A proline set between a methionine and a valine stands out in one loop of this site, which also takes in neighbouring loops, strands and part of a helix. The target is a bacterial 2-iminobutanoate/2-iminopropanoate deaminase, and the binder is a nanobody.

Target sequence: MSGTAPIDPSTGELVKGPVQAQVAQCLRNISAILTAAGSSLEKAVSATLIVADEEDFAGANEEWLKWFPQNPPARQGAKMPVRIADMKVSIAMIAEA

Starting nanobody: QVQLVESGGGLVQAGGSLRLSCAASGRISGTYFMGWFRQAPGKEREFVAVVFSLGGFTDYAHSVKGRFTISRDNAKNTVYLQMNSLKPEDTAVYYCAVLVFDAASGPLDYWGQGTQVTVSS

Backbone model:
């Protein structure tokens, strides 16, 4: 369980910029949540990469591969049912404890 | 299972105010967005305002910034939309939504039945 939005915890605001920047912030937020629970991103077993626009999948994947160069979790893609603010991406993830 | 019930819509003159409420029944686990979307006749549904379940993040559509304020009452599981300085172009059916990003079940969206807001000139 770890669905996040690309909200910068230091500012409380949505990260501006390209979809790659938002993916990075989602993964930083997930990493913090997993670490607090005694887990880590390396223990991820499945993930859902959720985009507002289909055209952003490629950019989202570009950043994703930097974080999971080896032993990636199983990943599925999905489209947001509606656009929320300037959010381009959200990531939901399941990891082992 | 989440059920959403909107209230507070109606007819108001331009320049007036309305306050919409959306009460959520059931438990919402994890993180989610809760907020408002609207649909005018012949148009696509559009984002109005949202609040995130953690950290107090809120955001608004450009067309309503400075006029609309979203707030949440955690004790009542209720979200409010205070709509000030209303314009005829704000006329629409307003929908409450909860958007849950849950890893186990994937993205889930829950919607209310909608409440009509009509702004006369």
């Amino acid at each position: 369980m770890s669905g996040t939005a690309p909200i910068d915890p230091s500012t409380g605001e949505l990260v501006k910029g390209p979809v790659q920047a938002q993916v990075a912030q989602c993964l930083r937020n997930i990493s913090a949540i997993l670490t607090a629970a005694g887990s880590s991103l390396e223990k991820a077993v499945s993930a859902t990469l959720i985009v507002a626009d289909e055209e952003d999948f490629a950019g989202a994947n570009e950043e994703w591969l930097k974080w999971f160069p080896q032993n990636p979790p199983a990943r599925q893609g999905a489209k947001m049912p509606v656009r929320i603010a300037d959010m381009k991406v959200s990531i939901a993830m399941i990891a082992e404890a | 299972q989440v059920q959403l019930v909107e209230s507070g819509g109606g007819l108001v003159q331009a320049g007036g105010s309305l306050r919409l409420s959306c009460a959520a029944s059931g438990r919402i686990s994890g993180t989610y967005f809760m907020g408002w979307f609207r649909q005018a006749p012949g148009k696509e549904r559009e984002f109005v305002a949202v609040v995130f379940s953690l950290g107090g993040f809120t955001d608004y559509a450009h067309s309503v910034k400075g006029r609309f304020t979203i707030s949440r009452d955690n004790a009542k599981n209720t979200v409010y939309l205070q709509m000030n300085s209303l314009k005829p172009e704000d006329t629409a059916v307003y929908y409450c939504a909860v958007l849950v990003f849950d890893a186990a079940s994937g993205p889930l969206d829950y919607w209310g039945q909608g409440t009509q807001v009509t702004v006369s000139s």

All structures and outcomes here are computed rather than measured, and real binding may differ. Numbering runs sequentially along each chain, not by an antibody scheme. Each step mutates the reference, meaning the best design so far. Initially that is the starting nanobody, which cannot be placed reliably on the target.

We begin with F33M + F52M + F57Y, changing phenylalanines in CDR1 and CDR2 that have no assignable contacts. These mutations are expected to weaken binding. The variant has no reliable placement either, so the structure offers no reason.

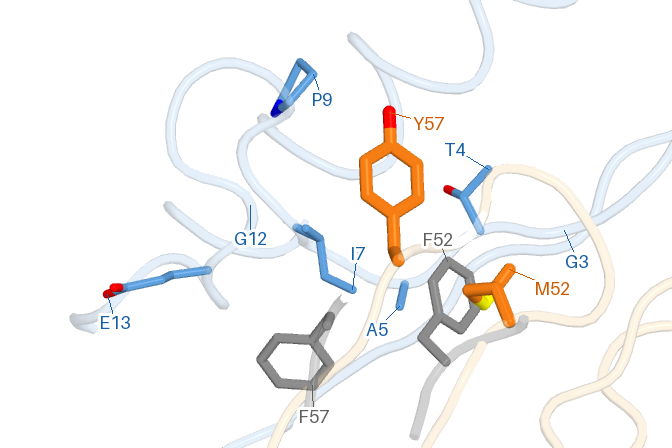
F57Y and F52M near target I7, P9 and E13, with old side chains gray, new ones orange and target residues blue. Each close-up shows one of several predicted models, with close polar atoms joined by dashes; the discussion ignores those that don't recur across predictions.

F33Y + D102G adds a hydroxyl in CDR1 and removes an acid from CDR3, again with no known partners. Predicted binding is weaker than for the reference, and the pose stays uncertain.

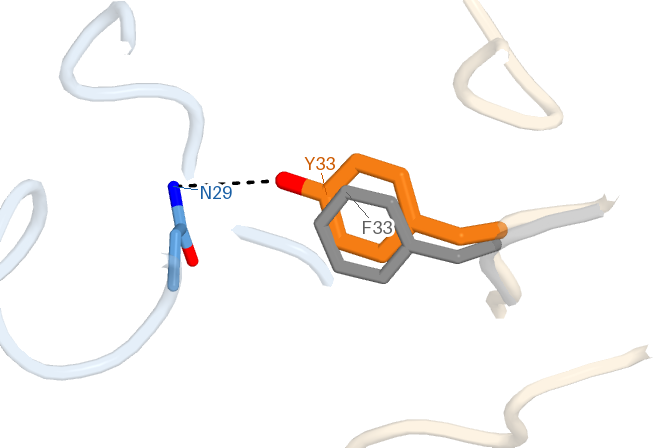
F33Y near target N29, with the old binder laid onto the new pose.

A104V + P107G enlarges one CDR3 side chain and swaps a rigid proline for glycine. The computed change in binding is a decrease. The loop is presumably looser, but no dependable interface emerges.

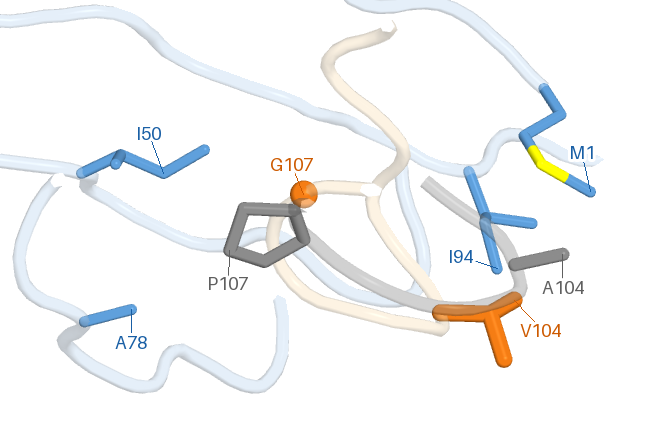
P107G and A104V with target I50, A78 and I94.

V50I + L99P adds a methyl group in CDR2 and a proline early in CDR3. After these mutations the predicted affinity is lower, with no trustworthy contacts to say why.

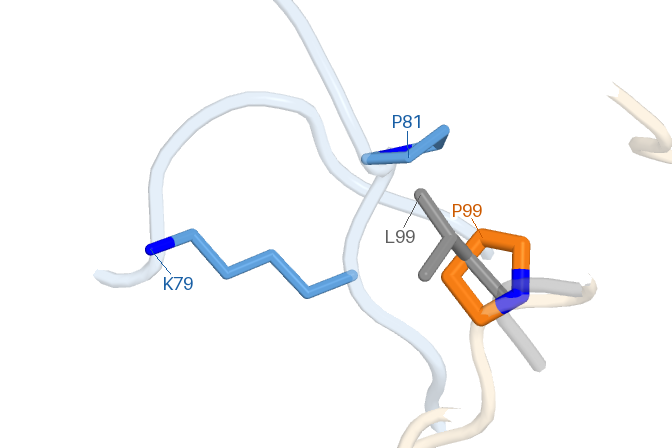
L99P near target K79 and P81, with the old binder laid onto the new pose.

V50I + D59E + A103G lengthens two CDR2 side chains and removes one from CDR3. The prediction is a loss of binding. Placement is still unresolved, and the starting nanobody remains the reference.

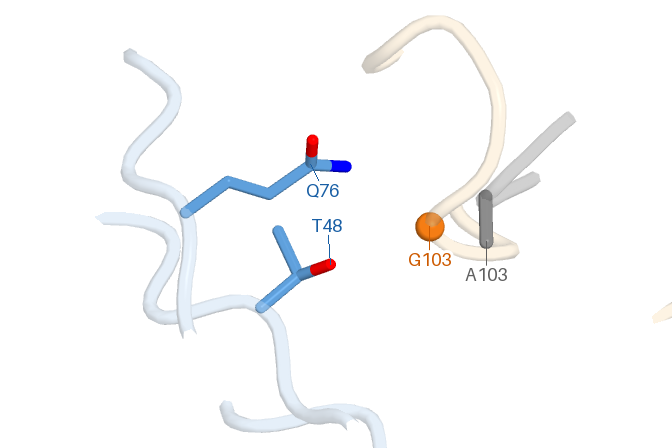
A103G near target T48 and Q76, with the old binder laid onto the new pose.

L99I + P107A changes two CDR3 residues with no established partners. This variant is predicted to engage the target more strongly, and it becomes the reference. There is now a pose to read: binder I99 lies against target P81, V82 and I84, and binder A107 also meets P81. Branched isoleucine may suit this hydrophobic loop while alanine lets CDR3 settle beside it, though their contributions cannot be separated.

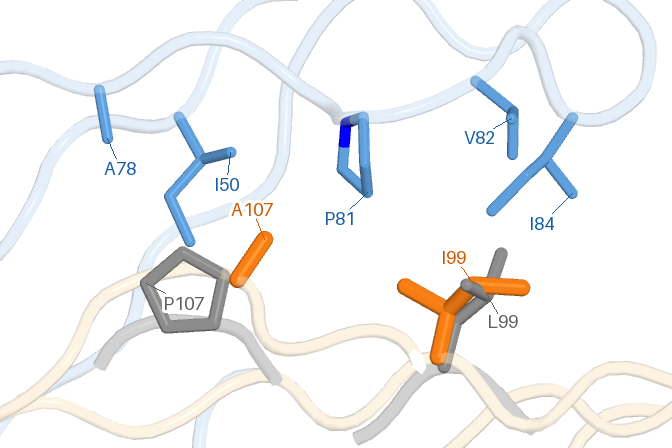
L99I and P107A with target P81, V82 and I84.

Next comes D59E + F101N + A103H. Binder D59 touches target A85. Binder F101 rests on target I50, M87 and S90 and pairs its backbone with G3, while binder A103 sits against target A92, M93 and I94, its backbone hydrogen-bonded to T48. The mutations are expected to weaken binding greatly. The defined pose disappears, plausibly because polar side chains fit these largely nonpolar surfaces poorly.

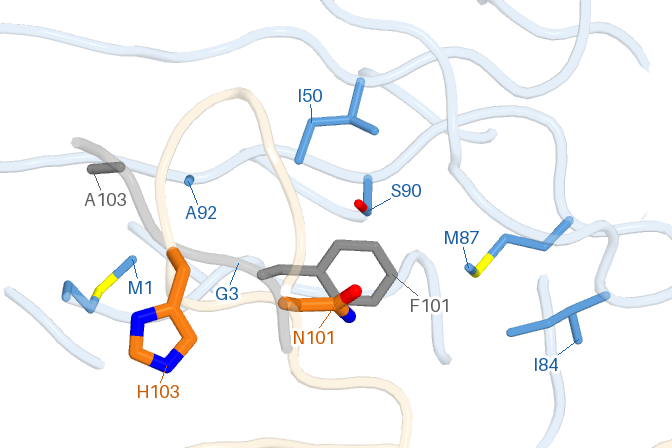
F101N and A103H with target G3, I50, M87 and A92.

I99K + D102T + A107P replaces two binder residues that lean on target P81, plus an aspartate that only grazes target T48 and A92. Modelled binding falls far below the reference, and the nanobody can no longer be placed. A lysine charge on a hydrophobic patch is a likely cost, as is the restored proline's rigidity.

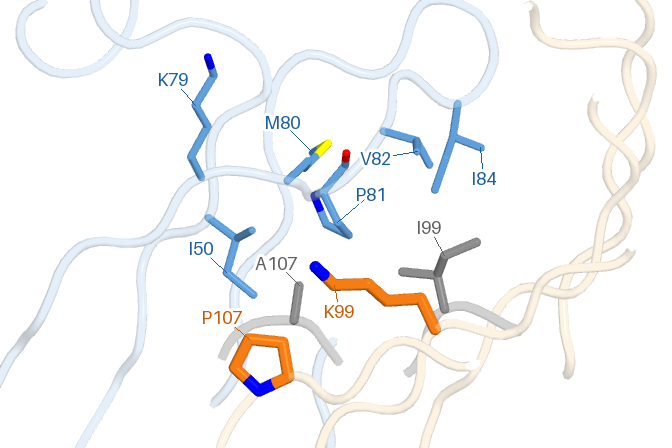
I99K and A107P near target P81, V82 and I84, with the variant laid onto the earlier design's pose.

In L54Y + D109V, the binder's leucine has no stable partner and its aspartate touches target P81. The computed binding is essentially unchanged, so neither mutation is kept. Binder Y54 finds no partner either. Binder V109 reaches target P81 and V82, but binder I99 loses both, which suggests that one contact simply replaces another.

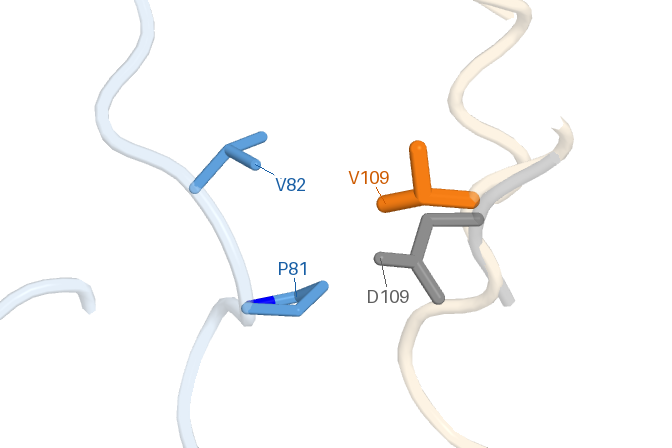
D109V beside target P81 and V82.

F33N + L54Y + D59W tries that tyrosine in different company. Binder F33 lies on target A5, I84 and M87, binder L54 is unengaged, and binder D59 touches target A85. After these mutations the predicted affinity is much higher, and this becomes the reference.

Binder W59 spreads over target E13, L14 and A85, hydrogen-bonding to D86 and the A85 backbone. Binder Y54 now lies on the target helix at N29 and I33 and hydrogen-bonds to N29, while binder N33 makes no lasting contact. Both new aromatics offer a broad face with a polar group, which probably suits these mixed surfaces. Since the same tyrosine found nothing in the previous step, its fit seems to depend on the accompanying mutations.

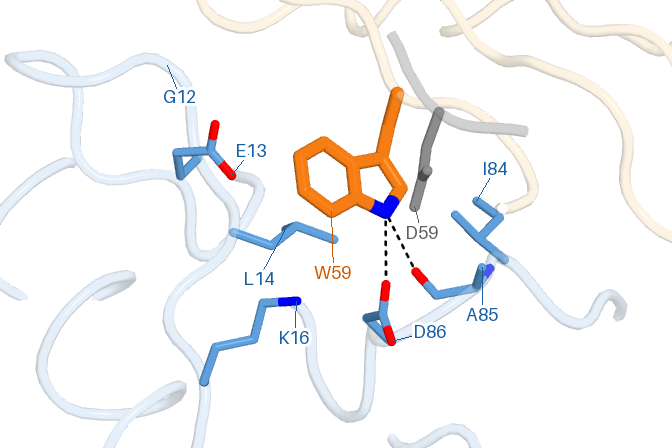
D59W among target E13, L14, A85 and D86.

Y54S + F57L removes two CDR2 rings, one on the target helix and the other on target I7, P9 and G12. The prediction is a large loss of binding. Binder S54 merely brushes target T4 and I33, with no bond to N29, and binder L57 keeps only target I7. The smaller side chains apparently cannot span these surfaces.

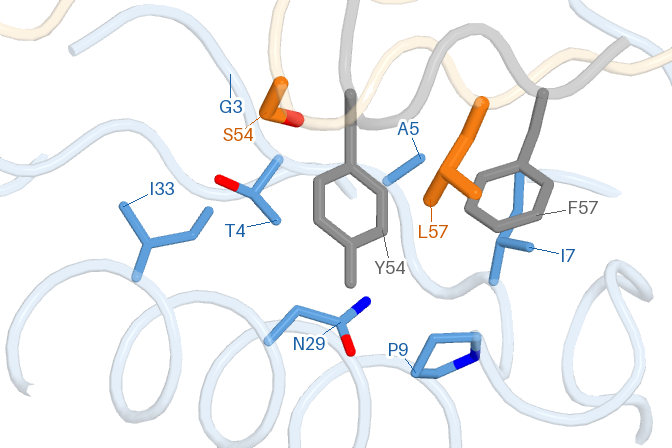
Y54S and F57L with target I7, P9, N29 and I33.

A104T + S105E + L108Y alters lightly engaged CDR3 positions: binder A104 bonds through its backbone to target Q76, binder S105 has no regular partner, and binder L108 skims target P81. The variant is predicted to engage the target more strongly, and all three mutations are carried forward. Threonine keeps the backbone bond, glutamate just reaches target Q76, and tyrosine still only skims target P81. These contacts do not explain the gain.

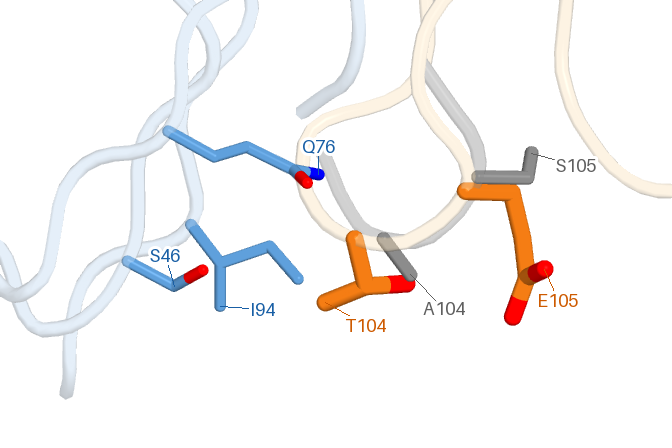
A104T and S105E near target S46, Q76 and I94.

F101L + A107F + D109G changes the binder ring that now sits on target I50, M80 and S90, along with two residues touching target P81. It is expected to weaken binding sharply. Binder L101 loses target M80 and the backbone bond with G3, and binder G109 disengages, although binder F107 adds target I50. Extra bulk at position 107 seems unable to make up for the packing lost, and may itself disturb the loop.

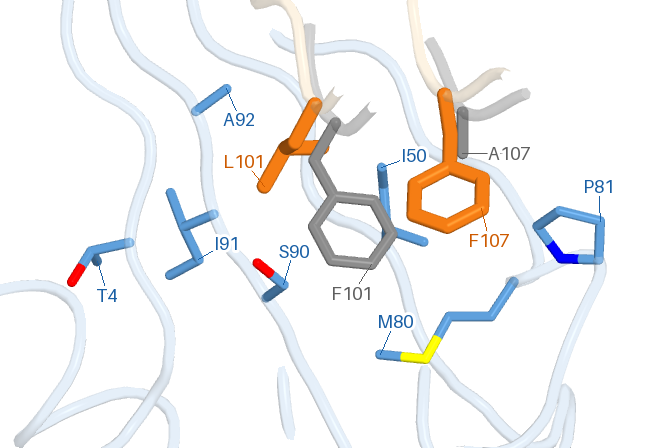
F101L and A107F with target I50, M80, P81 and S90.

Y54L + W59D + F101L takes binder aromatics off three parts of the target: the helix, the loops around L14 and A85, and the surface around I50. Predicted binding is far weaker than for the reference. Binder L54 hardly reaches the target, binder D59 retains only target A85, and binder L101 keeps just target I50 and the G3 bond. All three patches thin out, so each may contribute.

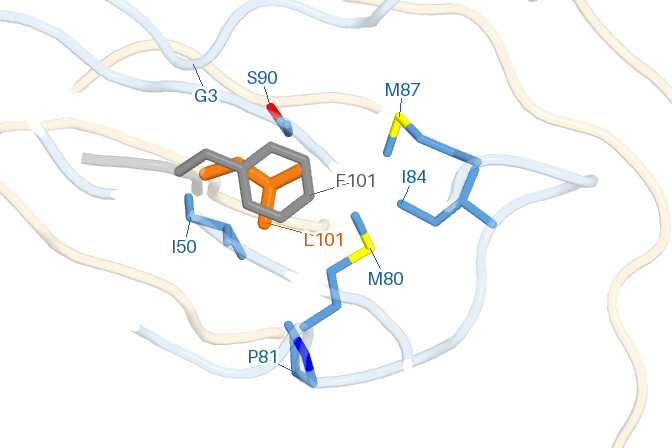
F101L with target G3, I50, M80 and S90.

In S53F + G106A + A107P, binder S53 grazes target G3, binder G106 grazes target T48 and Q76, and binder A107 rests on target P81. The computed change in binding is a large decrease. The proline adds target I50 and A78, but the phenylalanine finds no partner, binder Y54 loses target N29, and binder F52 loses target I84. Added bulk or stiffness may be shifting CDR2 out of place.

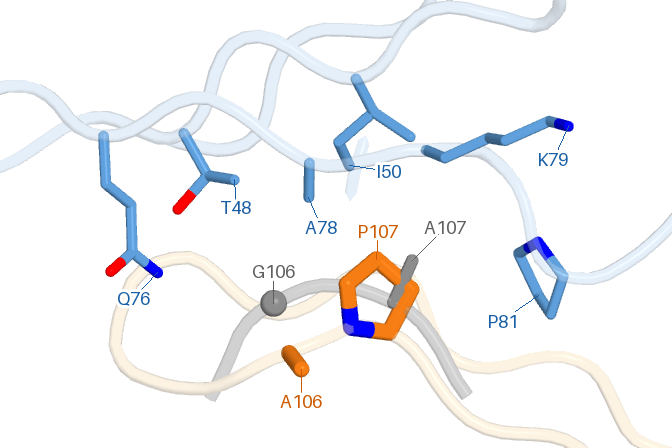
A107P and G106A with target I50, Q76, A78 and P81.

Y54G + W59D + T104I removes the binder rings bonded to target N29 and D86 and changes the threonine whose backbone holds target Q76. Afterwards the modelled affinity is much lower. Binder G54 has no stable contact and binder D59 touches only target A85. Binder I104 keeps its backbone bond and adds target I94, apparently too little to offset the missing aromatics.

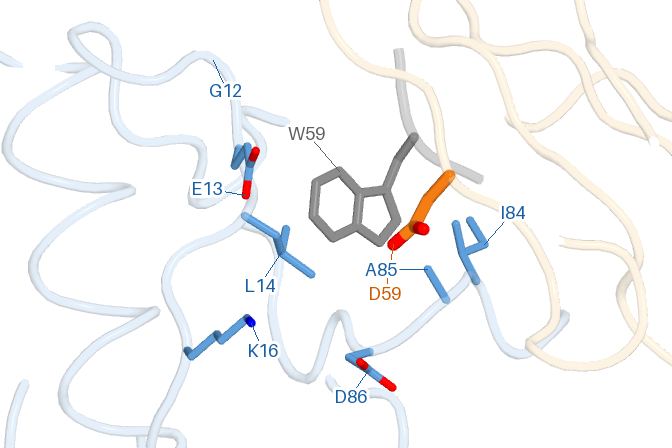
W59D among target E13, L14, A85 and D86.

Y54L + A103L replaces the binder tyrosine on target T4, N29 and I33, and the alanine on target A92, M93 and I94. The prediction is a large loss of binding. Binder L54 keeps only target T4. Binder L103 extends its packing to target S46 and A47, but the backbone of neighbouring binder D102 loses target T48. Leaving the helix could account for the result, so the effect of leucine at 103 remains open.

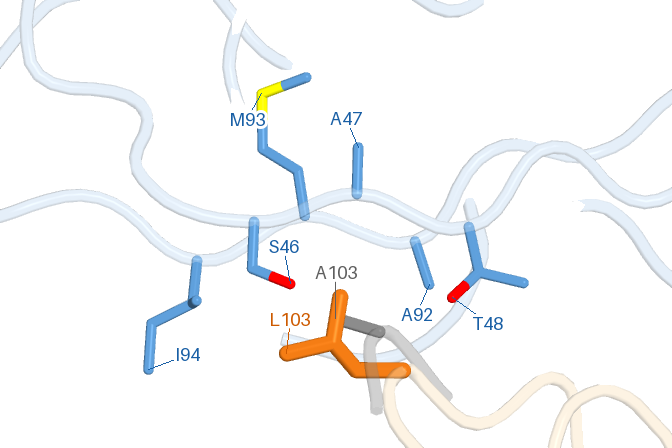
A103L with target S46, T48, A92 and I94.

I99V + Y108F trims a methyl from the binder residue on target V82 and a hydroxyl from the one skimming target P81. The variant is predicted to engage the target far less strongly. Binder V99 now only brushes these two residues, while binder F108 is as marginal as the tyrosine was. Shorter reach at position 99 is the likelier cause, although neither mutation is isolated and the visible change is small for such a drop.

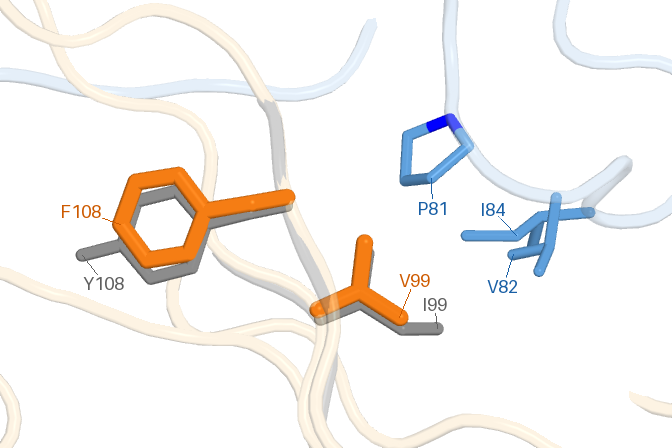
I99V and Y108F beside target P81, V82 and I84.

The best design overall is the reference established by A104T + S105E + L108Y, which also carries L99I + P107A and F33N + L54Y + D59W. It has a confidently modelled interface and is predicted to bind far better than the start.

Final nanobody: QVQLVESGGGLVQAGGSLRLSCAASGRISGTYNMGWFRQAPGKEREFVAVVFSYGGFTWYAHSVKGRFTISRDNAKNTVYLQMNSLKPEDTAVYYCAVIVFDATEGAYDYWGQGTQVTVSS

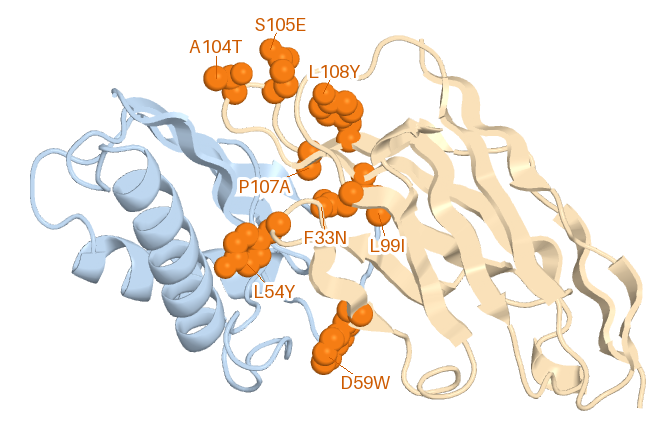
The whole final complex, with the target pale blue, the binder pale orange and side chains that differ from the start as orange spheres.

For this target, the predictions favor an aromatic CDR2. Binder Y54 lies on the helix and bonds to target N29, binder W59 bridges the loops bearing target L14 and D86, and binder F52 and F57 cover the surface around target I7. In CDR3 they favor isoleucine at 99 against target V82, phenylalanine at 101 against target I50 and M80, and alanine at 107 against target P81. The binder backbone from 102 to 104 hydrogen-bonds to target S46, T48 and Q76, with alanine fitting at 103, while framework F37, F47 and W111 add hydrophobic cover over target V82 and I84.

The predictions disfavor designs that shrink the aromatics at binder positions 54, 57, 59 or 101, shorten or charge position 99, put polar side chains at 101 and 103, or restore proline at 107. Every step combines mutations, so these preferences are inferred from groups and are firmest where they recur, as with keeping tyrosine at 54 once it has reached the helix.